Target, a DUF4325 domain-containing protein from Gammaproteobacteria: MNSHKTIPVTTEFHPRPKGRYAKDAPGCEKSSGEVFRKQCLVPALREFDSVLVDLTGYNRYGRSFLDEAFGGLISREHFTKAELDKKLTVKHDDVESFISIINERIISAEENRLKE

Starting antibody Fv, heavy and light variable domains: VH: EVKLHQSGAELVNPGASVKISCKAPGYDITDDFMEWVKQRPGHGLEWIGEILAYVNLINYNEKFKDKATFTADTSSNTAYMQLSSLTSDDSAVYYCAKYNFDYWGQGTTVTVSS VL: DIELTQSPSSMYASLGERVTITCKASQDVNGGINWFQQKPGKSPKTLIYHADYLADGVPSRFSGSGSGQDYSLIISSLEFEDMGIYYCLQDNGLPLTFGGGTKLELK

Modelled complex:
């Protein structure tokens, strides 16, 4: 039996995610990509067989947030792209460009990992 | 504290265009949205729109969509706003800012002559 | 568009007074209110993020509060350097919108 988790980011994490690191500015200790990765994303990926991250509800995600949250799964948390391809799906019903950024940052982090 | 550096003041004729630059030394403009803001004397602040240069994602305030055009040159780390078909209502100070508004440019005064 | 109504539009206050400036949104902005101070001839400066987070380097006499549609900027004890114009901004929905500003003058 395959377990599944959906993370609606704007309601379960933060309505306006912003920042790369918790220390970037006041409020980033609750809104940043580092915090989302550590508090939500990694625990879900370790506990469930599949995870859907739903970014819908906010249209102003920065590259800094997306890179630290998702590229950081490989560069900081040591997942591989093969693991993420099996377990992780990300969507945004209104803005496909965020998905493009996430995919590119995961590929870039995997390329760097393979050079180690 | 550096910052966003904008191009200098412009005195221009009605009907002309102007292009304001916003340089971001020490900050990768592809990292986050760059915001553009208008301030006319006595009229407060108006959001013109924003650009996420990494994927050329642009959100215009509908009020300015036929007035302003955003571009960026990632190799020079410079964002641009072009204002077209200038009228006296376009005389203002224009700012660029980072999307969390931590950093603002110093402003560019545009004066449309009569 | 989400309209922000700032009150008052201008005010006089004495040194040491507690000053409250309000920002009412036409719909729920879910804490997405930022506050700025602008002094003559200068760029705006962020005071408060996300309704109640004090920006780095801003004196602790400044604070923010509110939720839903109703937000406030509070200066607990007014100082001479606090003269200027104060703006709220909502970043919950597009387009981003500013309040009309509050001019604060010392008596």
């Amino acid at each position: 039996m395959n377990s599944h988790k959906t993370i609606p980011v704007t309601t379960e994490f933060h309505p306006r995610p912003k920042g790369r690191y918790a220390k970037d500015a006041p409020g980033c200790e609750k809104s940043s990509g580092e915090v989302f990765r550590k508090q939500c994303l990694v625990p879900a990926l370790r506990e469930f067989d599949s995870v859907l991250v739903d970014l819908t509800g906010y249209n102003r995600y920065g590259r800094s947030f997306l890179d630290e949250a998702f590229g950081g799964l490989i560069s900081r948390e040591h997942f591989t792209k093969a693991e993420l391809d099996k377990k992780l799906t990300v969507k945004h019903d209104d803005v496909e460009s965020f998905i493009s950024i996430i995919n590119e940052r995961i590929i870039s982090a995997e390329e760097n990992r393979l050079k180690e | 504290e550096v910052k966003l550096h904008q191009s200098g003041a412009e005195l221009v004729n009605p009907g002309a265009s102007v292009k304001i630059s916003c340089k971001a030394p020490g900050y990768d403009i592809t990292d986050d949205f760059m915001e553009w803001v208008k301030q006319r004397p006595g009229h407060g602040l108006e959001w013109i729109g924003e650009i996420l240069a990494y994927v050329n994602l642009i959100n215009y305030n509908e009020k300015f969509k036929d007035k302003a055009t955003f571009t960026a040159d990632t190799s020079s780390n410079t964002a641009y706003m072009q204002l077209s078909s200038l009228t006296s209502d376009d005389s203002a100070v224009y700012y660029c800012a980072k999307y969390n508004f931590d950093y603002w440019g110093q402003g560019t005064t545009v004066t449309v002559s009569s | 568009d989400i309209e922000l109504t700032q009150s008052p539009s201008s005010m006089y206050a004495s040194l040491g007074e507690r000053v409250t400036i309000t920002c009412k949104a036409s719909q729920d902005v879910n804490g997405g209110i930022n506050w700025f101070q602008q002094k003559p001839g200068k760029s705006p400066k962020t005071l408060i993020y996300h309704a109640d987070y004090l920006a780095d380097g801003v004196p602790s006499r400044f604070s923010g509060s509110g939720s839903g549609q109703d937000y406030s900027l509070i200066i607990s004890s007014l100082e001479f350097e606090d003269m200027g114009i104060y703006y709220c901004l909502q970043d919950n929905g597009l387009p981003l919108t500013f309040g009309g500003g509050t001019k604060l003058e010392l008596k």

The site is rich in basic residues. Target loops present Arg16, Lys18, Pro26 and Arg60, while helices supply Arg63, Ser64 and the hydrophobic Phe98 and Ile101. In the starting complex, heavy CDR-H1 meets Arg63 and Ser64, CDR-H2 lies against the hydrophobic residues, and CDR-H3 touches Lys18. The light chain reaches Pro15, Arg16 and Pro26, and both chains surround Arg60.

All structures and outcomes here come from computation, and none has been measured. Antibody residues are marked heavy or light and numbered sequentially along each chain; all others belong to the target. Each design makes one replacement in the parent, the best sequence up to that point.

Tyrosine in place of light Leu96, in CDR-L3, ranks far worse than the starting parent. The leucine rests against Arg60, and the tyrosine keeps that contact and adds a hydrogen bond. However, heavy Glu50 no longer lies against Arg60, and heavy Leu57 leaves Val95 and Phe98. The larger ring probably crowds the space around the arginine, at a cost that new contacts with Arg16, Lys18 and Pro26 do not repay.

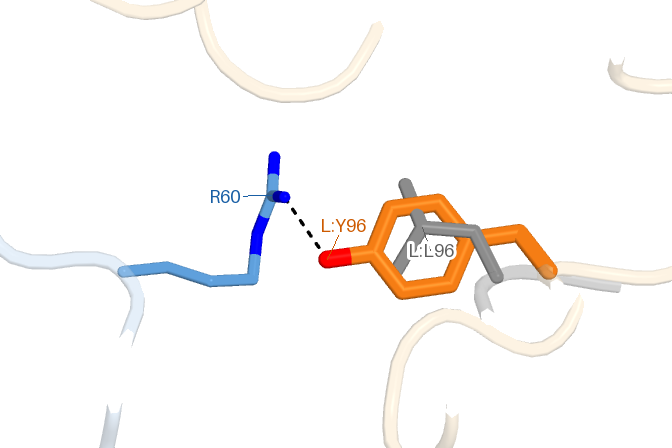
Tyrosine in place of light Leu96 beside Arg60, with the old side chain in gray, the new one in orange and the target in blue. In every panel, a dashed line is a polar contact in that particular model; only those that persist from model to model count as bonds in the text.

With proline in place of heavy Asp31, in CDR-H1, the design ranks worse. The aspartate forms a salt bridge with Arg63, and its backbone hydrogen-bonds to the backbones of Arg63 and Ser64. Proline retains only the backbone bond to Arg63. The pose shifts, and CDR-H2 loses its links to Val95, Phe98 and Glu104, suggesting that the aspartate helps position the heavy chain.

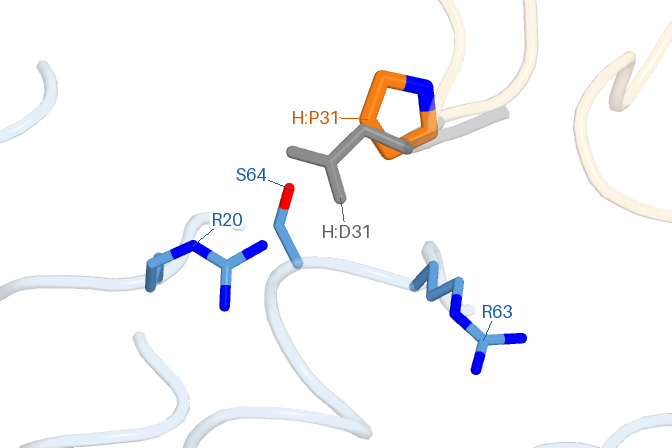
Proline in place of heavy Asp31, with Arg20, Arg63 and Ser64.

Aspartate in place of heavy Tyr54 is predicted to destabilize the complex severely. This CDR-H2 tyrosine lies against Arg63 and Ile101 and hydrogen-bonds to Glu104; without it, the model finds no reliable binding arrangement. A short carboxylate cannot cover the same surface, and it would bring negative charge toward Glu104.

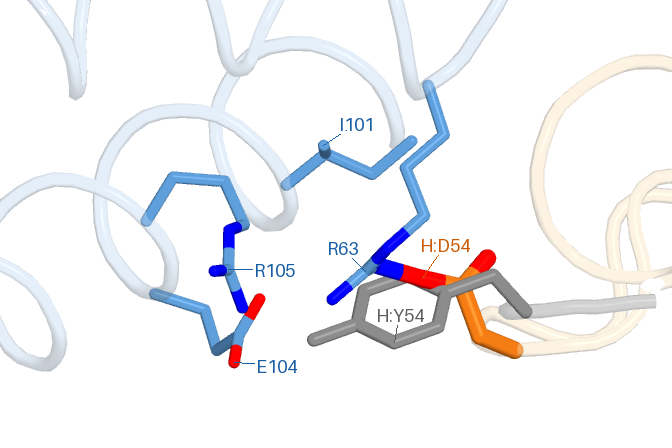
Aspartate in place of heavy Tyr54, with Arg63, Ile101, Glu104 and Arg105.

Proline in place of heavy Asp32 also ranks far worse. The parent's aspartate hydrogen-bonds to Ser64, whereas the new design cannot be placed on the target with any certainty. Proline has no polar side chain and restricts the backbone, so it may distort the stretch of CDR-H1 that meets Arg63.

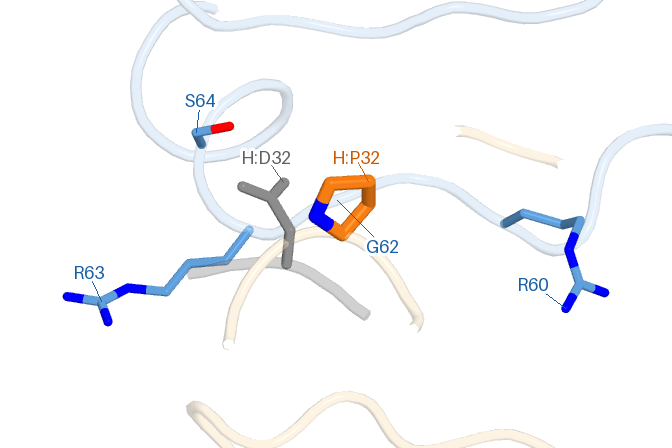
Proline in place of heavy Asp32, with Arg60, Gly62, Arg63 and Ser64.

Leucine in place of light Gly32, in CDR-L1, ranks worse. The glycine only grazes Arg16, and the leucine finds no lasting partner. Light Asn30 and light Gly31 lose their backbone hydrogen bonds to Arg16, and the former also leaves Pro15. Glycine's small size or flexibility probably lets this loop approach the target.

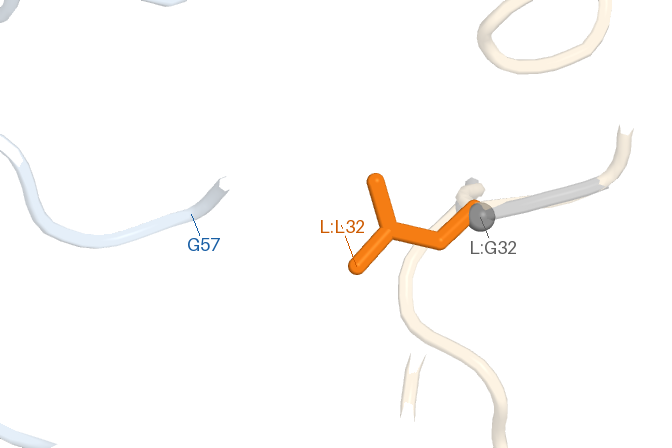
Leucine in place of light Gly32, with Gly57 and the old binder overlaid on the new pose.

A large predicted destabilization follows from threonine in place of heavy Asp31. The aspartate's salt bridge and backbone bonds give way to a complex with no well-defined geometry. Threonine is polar but cannot balance the charge of Arg63, and its branching may suit the loop poorly.

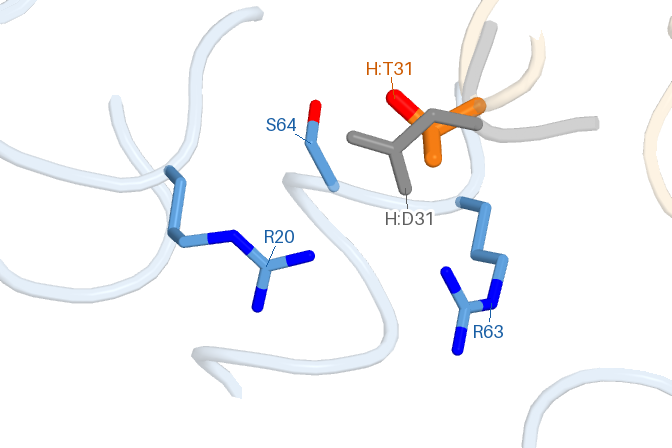
Threonine in place of heavy Asp31, with Arg20, Arg63 and Ser64.

Asparagine in place of heavy Asp31 ranks far worse too. It still touches Arg63 and bonds to its backbone, but the salt bridge and the bond to Ser64 disappear. A new hydrogen bond from light Asn92 to Arg16 does not compensate. Asparagine has nearly the shape of aspartate, which points to charge as the missing property. That fits proline and threonine as well, though the contacts do not explain why proline costs least.

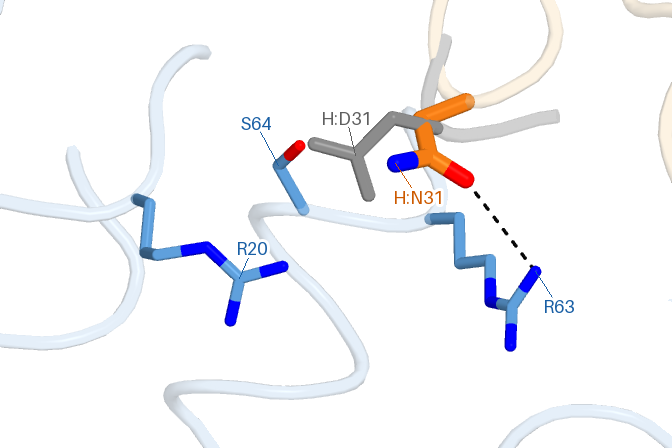
Asparagine in place of heavy Asp31, with Arg20, Arg63 and Ser64.

The design with glutamate in place of light Asn30 ranks worse. The asparagine sits against Pro15 and bonds through its backbone to Arg16, while the glutamate merely brushes Pro15. Light Gly31 also loses its bond to Arg16, although light Asn92 gains one, and heavy Leu57 leaves Val95. The added acid finds no salt bridge, so a basic site alone seems insufficient to reward it.

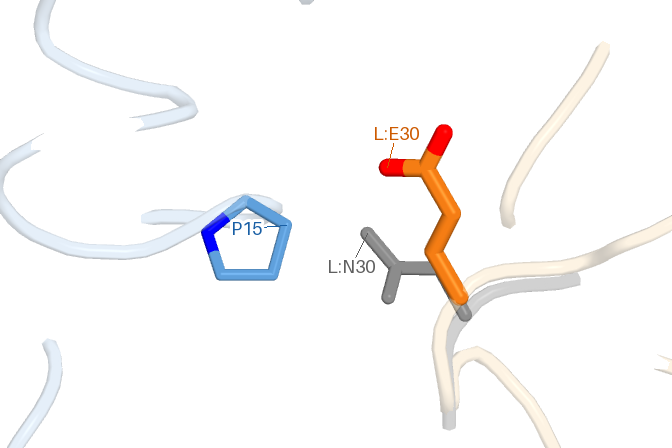
Glutamate in place of light Asn30, with Pro15.

Tyrosine in place of heavy Phe33, in CDR-H1, is predicted to destabilize the complex strongly. Either ring lies against Arg60, but with tyrosine, light Leu96 loses that arginine and heavy Leu57 loses Val95. The only chemical difference is a hydroxyl, which may have neither room nor a partner here.

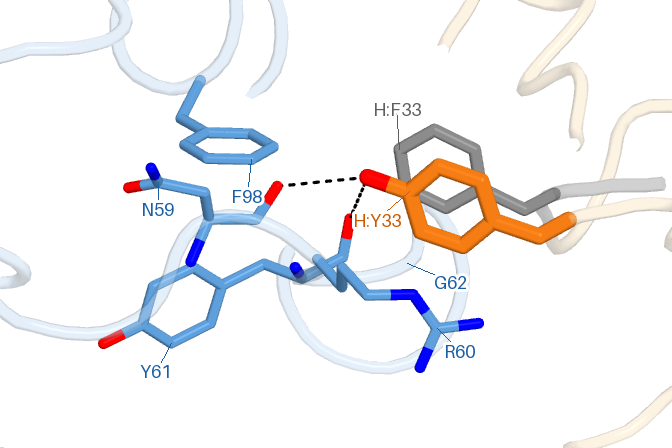
Tyrosine in place of heavy Phe33, with Asn59, Arg60, Tyr61, Gly62 and Phe98.

Aspartate in place of light Leu94, in CDR-L3, ranks better, and this design becomes the parent. The leucine leans on Arg60, whereas the aspartate only skims Asn59. Elsewhere, heavy Phe33 reaches Phe98, heavy Asn100 hydrogen-bonds to Tyr58, and heavy Asp102 pairs with Lys18, while some light-chain contacts with Pro15, Arg16 and Pro26 lapse. Negative charge near Arg60 may help, but the new residue forms no salt bridge, so the gain could be indirect.

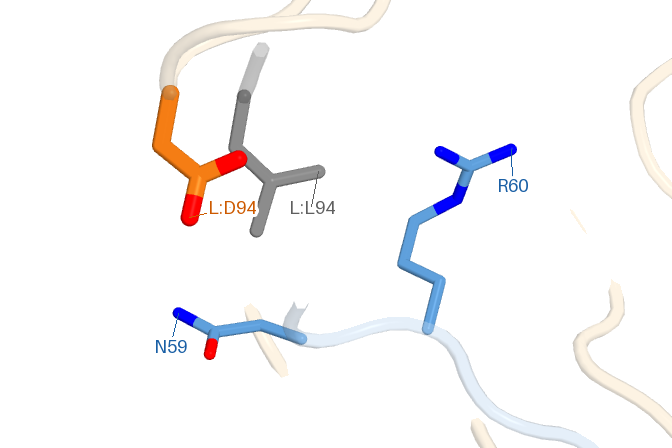
Aspartate in place of light Leu94, with Asn59 and Arg60.

On this new parent, tyrosine in place of heavy Phe33 again ranks far worse. The phenylalanine now touches both Arg60 and Phe98, and the tyrosine design yields no trustworthy pose. The same result in both backgrounds suggests a snug position that needs a nonpolar ring edge.

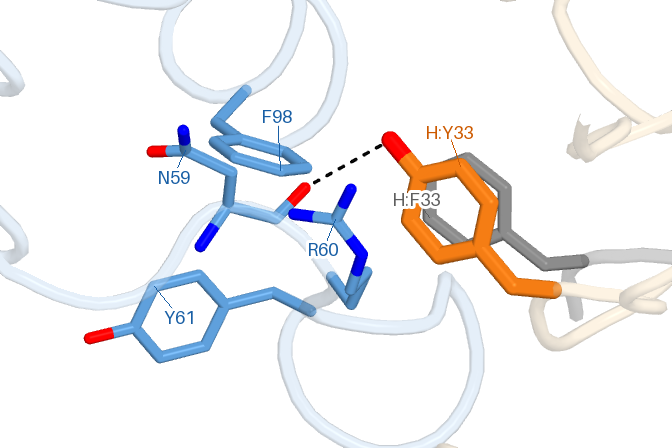
Tyrosine in place of heavy Phe33, with Asn59, Arg60, Tyr61 and Phe98.

Threonine in place of heavy Asp32 brings a large predicted destabilization. The parent has the aspartate's hydrogen bond to Ser64, but with threonine the whole placement becomes uncertain. Since neither proline nor a small polar residue substitutes, the carboxylate probably matters, through its charge or its role in shaping the loop.

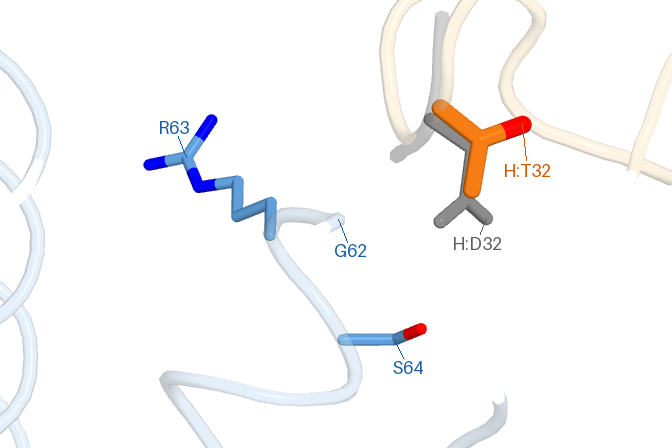
Threonine in place of heavy Asp32, with Gly62, Arg63 and Ser64.

Serine in place of heavy Asn100, in CDR-H3, is predicted to stabilize the complex and is carried forward. The asparagine hydrogen-bonds to Tyr58, while the serine settles against Lys18. Heavy Tyr99 moves from Lys18 to lie against Tyr58 and Arg60, and takes over hydrogen bonding to Tyr58. The smaller side chain may permit this exchange. The gain comes despite losing the salt bridge from heavy Glu35 to Arg60 and the bond from heavy Asp32 to Ser64, so that bond alone is unlikely to explain the preference for heavy Asp32.

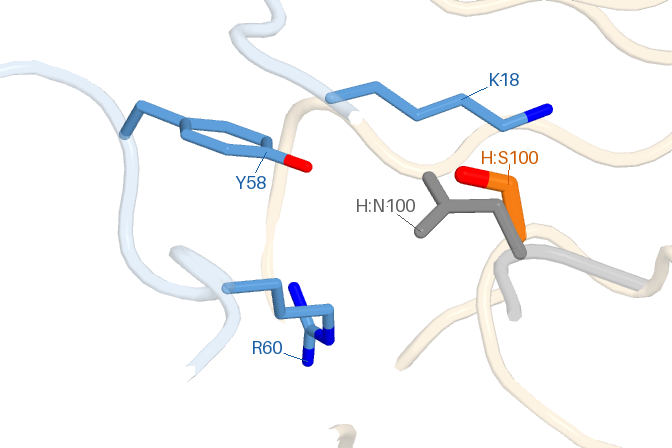
Serine in place of heavy Asn100, with Lys18, Tyr58 and Arg60.

Threonine in place of heavy Val55, in CDR-H2, ranks far worse than the new parent. Both residues touch Ile101, but the pose moves. Their shapes are almost identical, so the likely cost is setting a hydroxyl against a hydrophobic surface where a methyl group used to be.

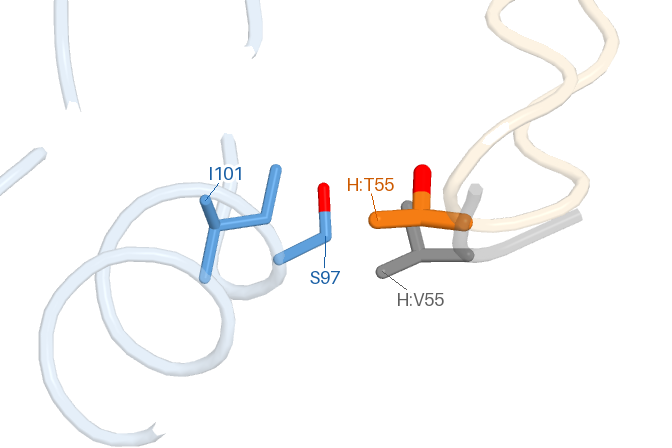
Threonine in place of heavy Val55, with Ser97 and Ile101.

Tryptophan in place of heavy Thr30, in CDR-H1, is predicted to be strongly destabilizing. The threonine hydrogen-bonds to Arg63 through both side chain and backbone, while the tryptophan makes no consistent contact. Heavy Asp28 loses its salt bridge to Arg63, and heavy Tyr99 returns from Tyr58 to Lys18. The bulky ring appears to break up the polar network around the arginine.

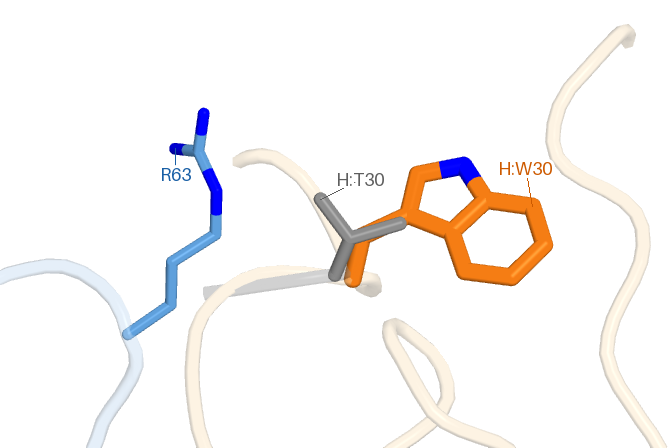
Tryptophan in place of heavy Thr30, with Arg63.

Phenylalanine in place of heavy Tyr99 leaves the ranking essentially unchanged, and the parent keeps its tyrosine. The ring still lies against Arg60, but the hydrogen bond and other contact with Tyr58 are gone. The hydroxyl therefore seems to contribute little overall.

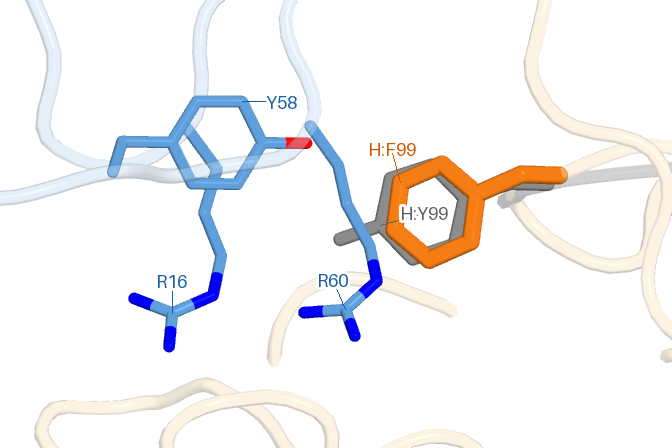
Phenylalanine in place of heavy Tyr99, with Arg16, Tyr58 and Arg60.

With threonine in place of light Pro95, in CDR-L3, the design ranks better and is kept. The proline has no regular contact with the target, and the threonine only just reaches Arg60. Heavy Glu35 regains its salt bridge to Arg60, heavy Asp31 its backbone bond to Ser64, and light Asn30 its contact with Pro15. Against this, heavy Phe33 leaves Phe98, heavy Asp102 leaves Lys18, and light Tyr49 loses a hydrogen bond to Pro26. Removing the proline may free the loop to fit better, since direct contact explains little.

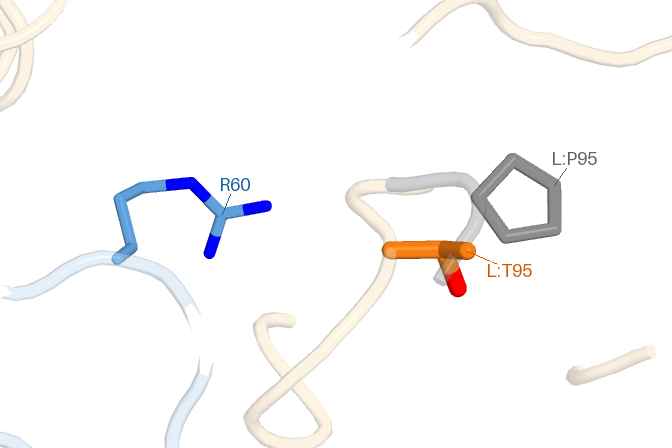
Threonine in place of light Pro95, with Arg60 and the old binder overlaid on the new pose.

The best design overall combines light Asp94, heavy Ser100 and light Thr95. It ranks far better than the start, and its interface is predicted with confidence. In it, light Gly93 and light Asp94 hydrogen-bond to Asn59, the backbone of light Asp94 bonds to Arg60, and light Asp91 forms salt bridges with Arg16 and Arg60.

Final sequence: VH: EVKLHQSGAELVNPGASVKISCKAPGYDITDDFMEWVKQRPGHGLEWIGEILAYVNLINYNEKFKDKATFTADTSSNTAYMQLSSLTSDDSAVYYCAKYSFDYWGQGTTVTVSS VL: DIELTQSPSSMYASLGERVTITCKASQDVNGGINWFQQKPGKSPKTLIYHADYLADGVPSRFSGSGSGQDYSLIISSLEFEDMGIYYCLQDNGDTLTFGGGTKLELK

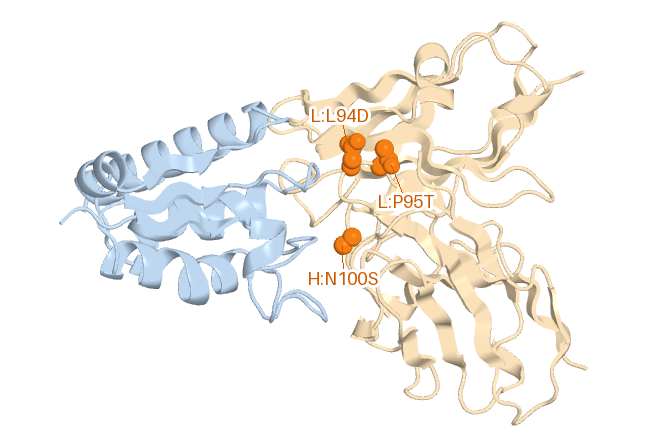
The whole final complex, with the target in pale blue, the binder in pale orange and the side chains that differ from the start as orange spheres.

The predictions favor a binder that surrounds Arg63 and Arg60 with precisely placed acids and close-fitting neighbors. At Arg63 and Ser64, this means heavy Asp31 and heavy Asp32 alongside a small hydrogen-bonding residue, heavy Thr30. At Arg60, it means heavy Phe33 and light Leu96, with either tyrosine or phenylalanine at heavy 99. Heavy Asp28, heavy Glu35, heavy Glu50 and light Asp91 supply further modelled salt bridges, though none is tested by replacement. Ile101 is best met by the ring of heavy Tyr54 and the nonpolar heavy Val55.

Around this core, the models prefer aspartate at light 94, threonine over proline at light 95, a small serine at heavy 100, and glycine at light 32. They disfavor neutralizing heavy Asp31 or heavy Asp32, adding bulk at heavy 30, light 32 or light 96, introducing a hydroxyl at heavy 33 or heavy 55, and placing an acid at heavy 54 or light 30.